Nanobody designs against a bacterial GIY-YIG domain-containing protein

The surface covered on this bacterial GIY-YIG domain-containing protein consisted mostly of β-strands, bordered by part of a helix and a loop near the C-terminus. All structures and binding changes described here came from computer modelling of the interface, and none was measured.

Target sequence: MNKGLYILKIRLKEGQEIAVGALGSAYFPSGLYVYVGSAQKGLKARIKRHLARHKRLFWHIDYLLEKAEVIGIESLAGSKEKECVLSQKFCHSGGKVVMKGFGASDCSCPTHLYYLGHPSSE

Starting nanobody: QVQLVESGGGLVQAGGSLRLSCAASRRSYGITAMAWFRQAPGKEREFVAKIGILSGITTYGDSVKGRFTISRDNAEYLVYLQMDSLKPEDTAVYYCAAGNTSDGSVGESDFDYWGQGTQVTVSS

Folding the sequences together gives this model.
């Protein structure tokens, strides 16, 4: 599949201040995050780029991934219009906004990155 | 290691309903999808249903669409398969599977972890 939506599950081991391009800086607590994105072409290449260690910082997610690690990927069929719907699902499921505007286009959700906290038991 | 434990199998009459459950251990963060497969005697293992743990989006095999519903617990790696309007052809061992899968993928090789299976028998 060359087009679609994707969800990155991300782990930040140490809470820290992260500067995110022109969006500014915010404190990112340690723990788990989910990021929702889409690709109109080259979905596999887009995901591969997110996993790459050495890349120029371009998208907001690039700044977080300098400090954090992708630990899971889910990709889905869907149009760009459904990106915001998918992102809002995490907001309604208790995901917390750390940085408003992160990865968001013109849609109703405040962000495409949600903080999920730590696993409660292990 | 992720371990998968199925439950809820049994004997049911045609037209009846049954609900299967699968619990994954909480030792791995790498699971983003869970699925059900089934294998009838003398047949290849066949995809039944998949749910994205992060998205909640479901995919169904053609032979069960409209009759089976996969769902998940919001806070746990716990998934259910509600099987309605059961037919003798649904008789099989049902396996829970888990892994980190791409969209549209329903092949056995896309799932890293497998349960031992639970028998479902549908009598006429």
């Amino acid at each position: 599949m060359n087009k679609g939506l994707y969800i990155l599950k991300i782990r930040l081991k140490e809470g820290q201040e992260i500067a995110v391009g022109a969006l500014g800086s915010a404190y990112f607590p340690s723990g788990l995050y989910v990021y929702v994105g889409s690709a109109q072409k080259g979905l596999k290449a887009r995901i591969k780029r997110h996993l790459a260690r050495h890349k120029r910082l371009f998208w907001h997610i690039d700044y977080l991934l300098e400090k954090a690690e992708v630990i899971g990927i889910e990709s889905l069929a869907g149009s760009k219009e459904k990106e915001c719907v998918l992102s809002q699902k995490f907001c309604h499921s208790g995901g917390k906004v750390v940085m408003k505007g992160f990865g968001a286009s013109d849609c109703s959700c405040p962000t495409h990155l949600y903080y999920l906290g730590h696993p409660s038991s292990e | 290691q992720v371990q998968l434990v199925e439950s809820g199998g049994g004997l049911v009459q045609a037209g009846g309903s049954l609900r299967l459950s699968c619990a994954a251990s909480r030792r791995s963060y790498g699971i983003t999808a869970m699925a059900w497969f089934r294998q009838a005697p003398g047949k290849e293992r066949e995809f039944v249903a998949k749910i994205g743990i992060l998205s909640g989006i479901t995919t169904y095999g053609d032979s069960v669409k409209g009759r089976f519903t996969i769902s998940r617990d919001n806070a746990e790696y716990l998934v259910y398969l509600q099987m309605d309007s059961l037919k003798p052809e649904d008789t099989a061992v049902y396996y829970c599977a888990a892994g980190n899968t791409s969209d549209g993928s329903v092949g056995e090789s896309d799932f890293d972890y497998w349960g031992q299976g639970t028998q479902v028998t549908v009598s006429s």

Residues were numbered sequentially along each chain, without an antibody numbering scheme. Each design was built on the reference, the best binder up to that point, and compared with it. The first reference was the starting nanobody, which the model could not place reliably on the target.

Predicted binding by the I57V design resembled that of the reference. This replacement shortened a CDR2 side chain by one carbon, left the placement uncertain and was not kept.

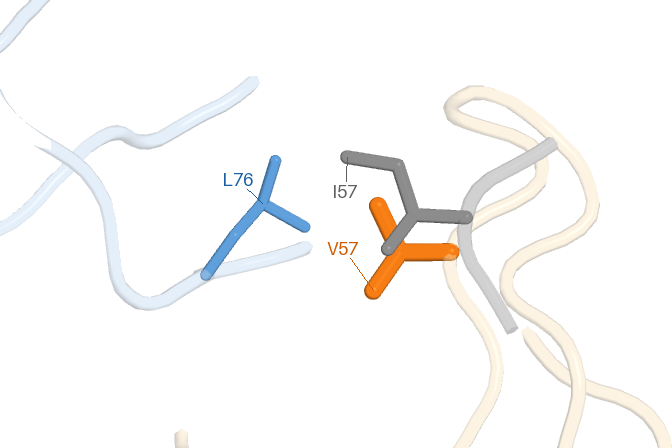
I57V near target Leu76, with the old side chain in gray, the new one in orange and target residues in blue. Only one of the repeated predictions is pictured each time, with dashes for its possible hydrogen bonds; the description keeps to bonds found in a majority of the models.

After L54H/S55Y, the modelled interface was plausibly less stable. Two polar aromatic rings entered CDR2, but neither binder had a dependable pose, so no contact could account for the decline.

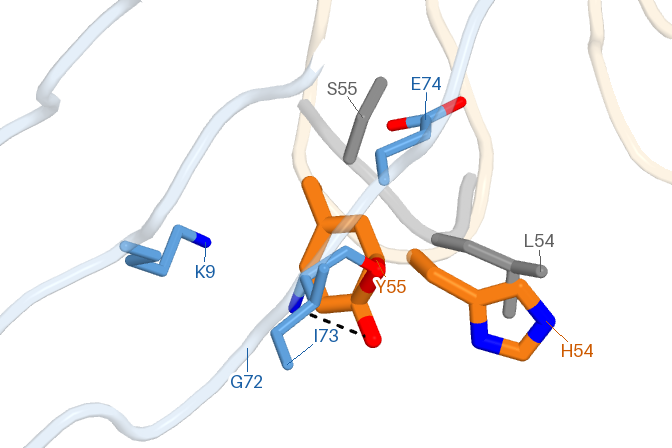
L54H/S55Y with target Lys9, Gly72, Ile73 and Glu74, the old binder laid onto the new pose.

The R26W/Y29W/L54Y design was set against the reference, and its predicted binding was inferior. Adding aromatic bulk to CDR1 and CDR2 again produced no settled orientation, and the starting nanobody remained the reference.

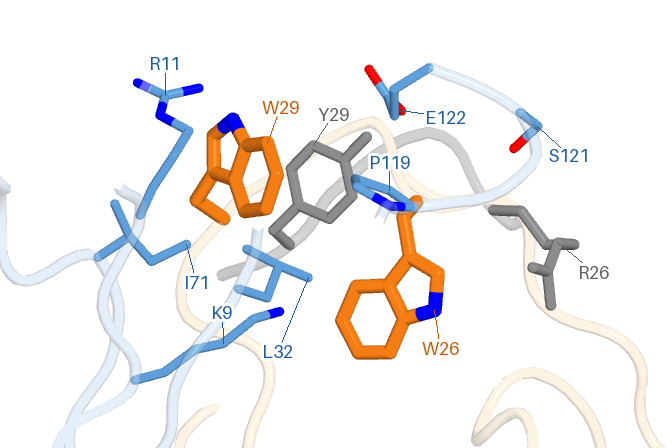
R26W and Y29W with target Lys9, Arg11, Leu32, Ile71 and Pro119.

S102T gave computed binding much like that of the reference. It preserved a CDR3 hydroxyl while adding a methyl group, did not resolve the placement and was set aside.

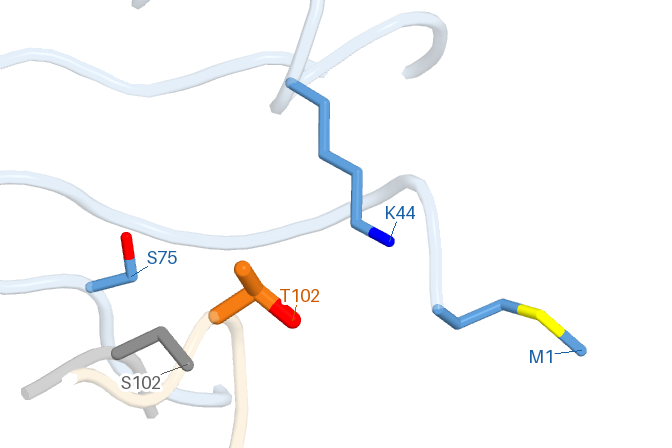
S102T with target Met1, Lys44 and Ser75.

With I53L/T101I, the interface was predicted to be far more stable, and this design became the reference. A well-defined pose appeared, in which Ile101 of CDR3 packed against target Ile73, while Leu53 of CDR2 only grazed target Glu74. Exchanging a hydroxyl-bearing residue for a hydrophobic one beside Ile73 offered a reasonable explanation, although neither replacement was tested alone.

In this pose, binder Asn100 paired backbone to backbone with target Ile73, and binder Leu54 lay against target Ile7, Lys9 and Glu74. Target Lys9 also formed hydrogen bonds with the backbone of binder Tyr29 and with Tyr77 of the nanobody framework.

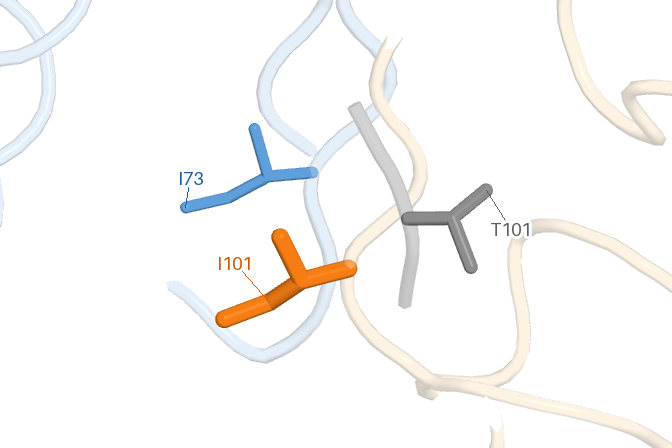
T101I beside target Ile73, the old binder laid onto the new pose.

Compared with the new reference, Y29M/L54T/N100I was inferior in predicted binding. Met29 in CDR1 kept the backbone bond to target Lys9 and still touched Pro119, but exchanged the tyrosine's packing on target Leu32 for Arg11, Ile71 and Glu122. Thr54 traded packing on target Glu74 for a hydrogen bond to it, Ile100 preserved the backbone pairing, and binder Ser102 lost its packing on Glu74. New contacts from binder Ile31 and Thr32 to Lys9 apparently did not compensate, and the design was dropped.

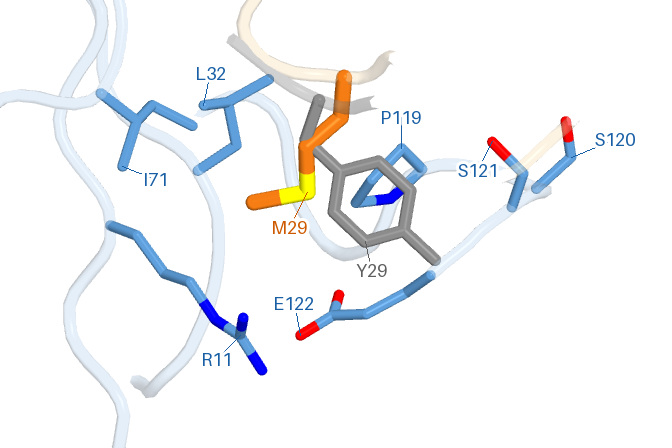
Y29M among target Arg11, Leu32, Ile71, Pro119 and Glu122.

Modelled binding by L54I/G56Q/G104N trailed that of the reference. Ile54 retained the leucine's contacts and reached target Phe90, while Gln56 and Asn104 merely brushed target Lys89 and Ser75, respectively. However, the pose shifted: binder Tyr29 and Tyr77 lost their hydrogen bonds to target Lys9, and Tyr29 left Pro119. Those losses probably outweighed the extra hydrophobic contact.

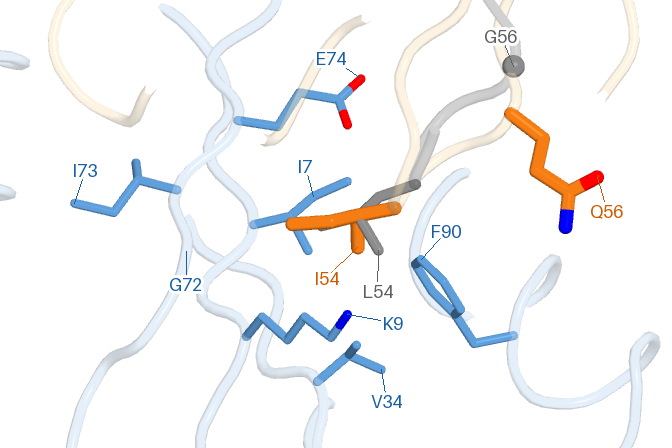
L54I and G56Q with target Ile7, Lys9, Glu74 and Phe90.

The computed interface after G104D was plausibly as stable as before. Where the CDR3 glycine had skimmed target Ser75, the aspartate rested against target Met1, and binder Arg26 picked up target Ser121. These contacts near the target's chain ends brought no clear benefit, so the reference stood.

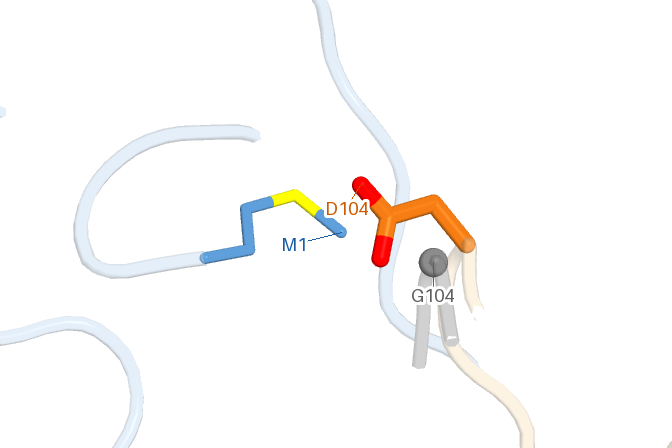
G104D beside target Met1.

Set against the same reference, G104D/D110M/D112A was superior in predicted binding and took its place. Asp104 made only a glancing contact with target Ser75, and CDR3 positions 110 and 112 had no lasting target contact before or after. Elsewhere, binder Tyr29 gained a hydrogen bond to target Arg11 and packing on Ile71, while binder Ser102 stopped packing on Glu74. Since G104D alone had been neutral, removing the two aspartates probably mattered, perhaps by changing the loop's shape or charge.

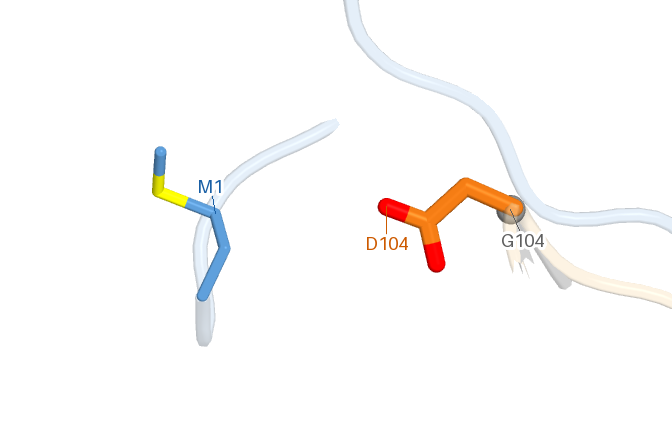
G104D, from the G104D/D110M/D112A design, with target Met1.

Binding by the S105D design was predicted to fall far behind that of the reference. Neither residue at this CDR3 position held a target contact, yet binder Tyr29 lost its hydrogen bonds to target Lys9 and Arg11 and its packing on Leu32. The added carboxylate may have disturbed CDR3 and, through it, the seating of CDR1, but the contacts did not show how.

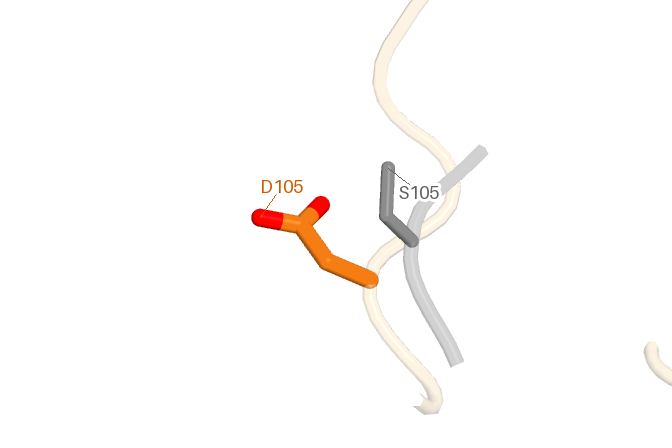
S105D, with no target residue close enough to be drawn.

After I31V, the modelled interface was about as stable as before. Neither side chain at this CDR1 position engaged the target steadily, consistent with a smaller one making little difference. The reference kept Ile31.

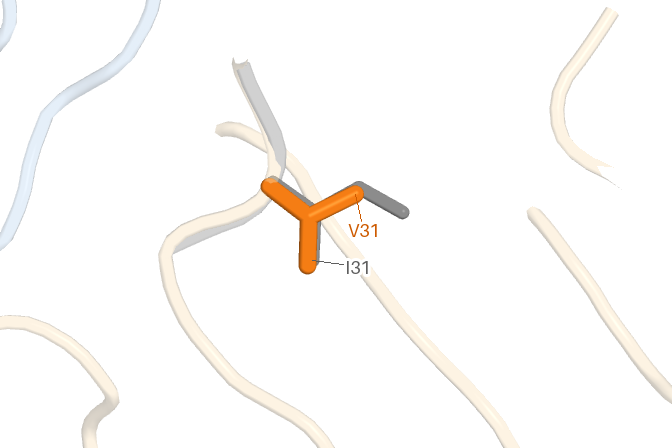
I31V, with no target residue within drawing range.

The G107A design proved far inferior to the reference in computed binding. Position 107 of CDR3 had no steady target contact in either form, but the pose moved. Binder Thr32 gained packing on target Glu74, while binder Tyr29 again let go of target Lys9, Arg11 and Leu32. Glycine permits backbone angles and tight spaces that alanine does not, and the loop may have depended on that freedom.

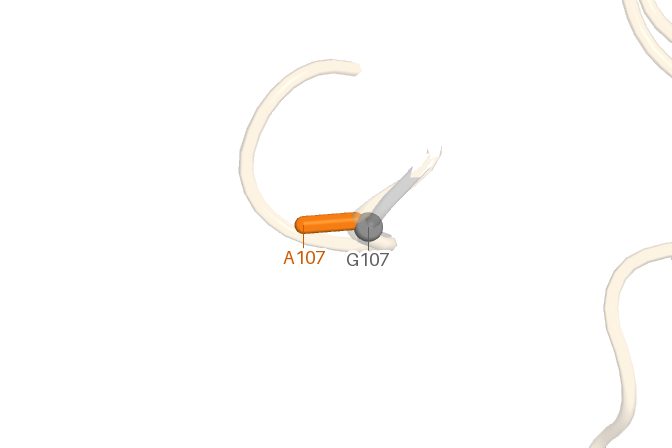
G107A, the old binder laid onto the new pose, with no target residue near enough to be drawn.

Predicted binding by G30D/T32E was weaker than that of the reference. In CDR1, Asp30 gave up the glycine's light touch on target Ile71 and Gly72. Binder Thr32 had packed on target Gly72 and Ile73 and hydrogen-bonded to the Ile73 backbone, whereas the longer Glu32 lay along Ile73 to Ser75 and bonded to Ser75 instead. The pose shifted, carrying binder Tyr29 from target Lys9, Arg11 and Leu32 to Leu51, Val70 and Ile73. The original small residues seemed to seat the loop better, and both were retained.

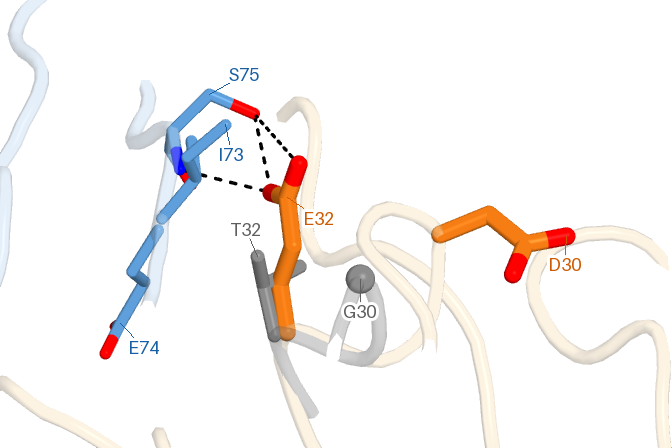
G30D/T32E with target Ile73, Glu74 and Ser75, the old binder laid onto the new pose.

With G99V, the predicted interface was plausibly more stable, and this design became the reference. Neither glycine nor valine made a steady target contact, though binder Thr32 gained packing on target Glu74 and binder Ile57 lost its packing on Leu76. That exchange did not clearly explain the gain. A β-branched valine favors an extended backbone, so it may have steadied the adjoining CDR3 stretch that paired with the target strand.

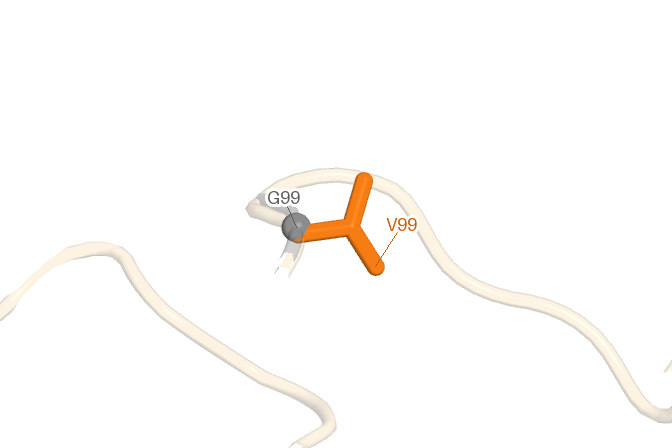
G99V, with no target residue close enough to appear.

When Y29E/S102Y was set against the reference, its modelled binding was far inferior. Glu29 kept the backbone bond to target Lys9, formed a salt bridge with Arg11 and touched Ile71, but lacked the ring's packing on target Leu32 and Pro119. Tyr102 kept the backbone pairing with target Ile73 and Ser75 and packed on Glu74, yet lost the serine hydroxyl's bond to the Ile73 backbone. Either loss could have been responsible, and the salt bridge did not rescue the design.

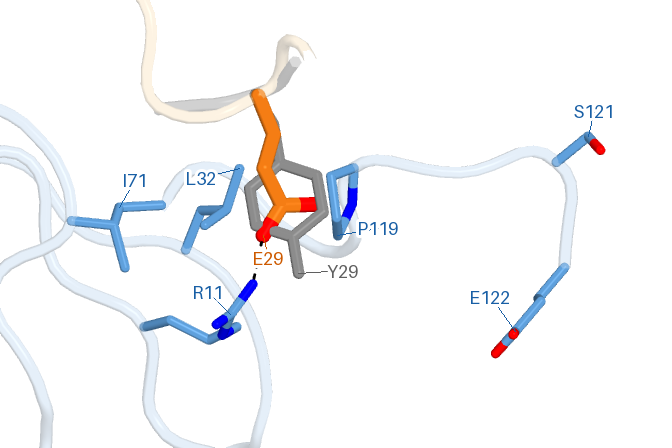
Y29E among target Arg11, Leu32, Ile71 and Pro119.

Computed binding by G52H/L54K/S102F trailed that of the reference by a wide margin, and the binder no longer had a reliable pose. Histidine added bulk where Gly52 had just reached target Glu74. Lysine put a positive charge where Leu54 had packed on target Ile7, Lys9 and Glu74, and phenylalanine removed the hydroxyl that had bonded to the target's Ile73 backbone. Crowding, repulsion from Lys9 and the missing hydrogen bond were all possible causes.

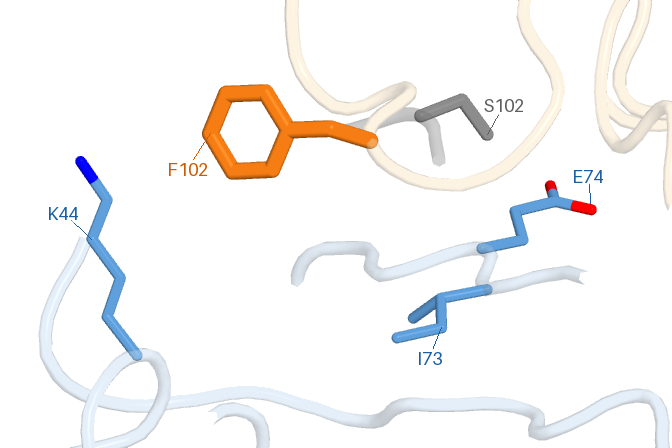
S102F with target Lys44, Ile73 and Glu74, the variant laid onto the earlier design's pose.

After I57L, the interface was predicted to be about as stable as before. The CDR2 leucine packed against target Leu76, which the isoleucine had only brushed, but this brought no clear gain and was not kept.

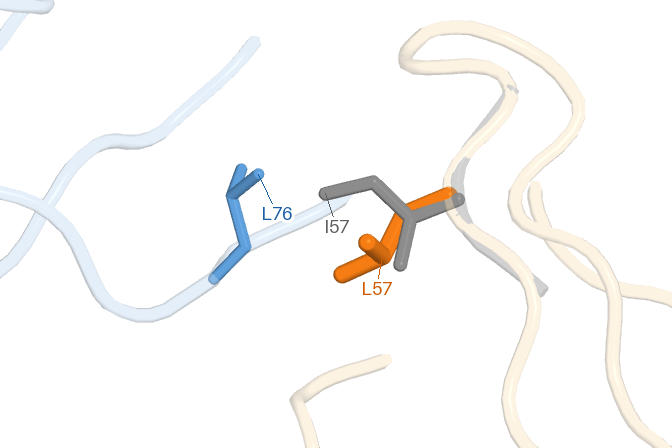
I57L beside target Leu76.

The best design overall carried I53L/G99V/T101I/G104D/D110M/D112A. It had a confidently modelled interface and was predicted to bind far better than the starting nanobody.

Final nanobody: QVQLVESGGGLVQAGGSLRLSCAASRRSYGITAMAWFRQAPGKEREFVAKIGLLSGITTYGDSVKGRFTISRDNAEYLVYLQMDSLKPEDTAVYYCAAVNISDDSVGESMFAYWGQGTQVTVSS

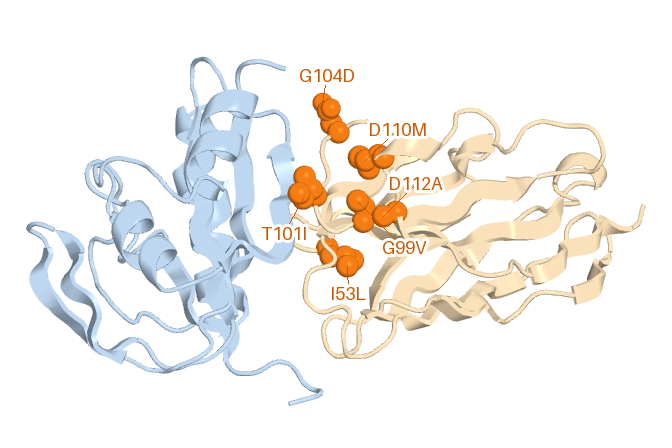
The whole final complex, with the target pale blue, the binder pale orange and side chains that differ from the start as orange spheres.

The predictions favored a binder that gripped the target strand from Ile71 to Ser75. In CDR3, Asn100 and Ser102 paired with its backbone and added side-chain hydrogen bonds, while hydrophobic Ile101 covered target Ile73. Short, hydroxyl-bearing Thr32 and Ser55 of the binder bonded to the Ile73 backbone and to Glu74, respectively, and binder Leu54 packed across target Ile7, Lys9 and Glu74. Beside this strand, the favored arrangement placed binder Tyr29 against target Leu32 and Pro119, with hydrogen bonds to Lys9 and Arg11, and framework Tyr77 also held Lys9.

Away from the contacts, the predictions favored Val99, Gly107, Ser105 over aspartate and, in combination with Asp104, uncharged residues at binder positions 110 and 112. Conservative replacements at 31 and 57 made little difference. They disfavored designs that replaced Tyr29 or Leu54, put an aromatic ring at 102 or made 30 and 32 acidic, although those changes were only tested in combinations. The recurring warning sign was displacement of binder Tyr29, which accompanied weaker predicted binding even when new contacts formed elsewhere.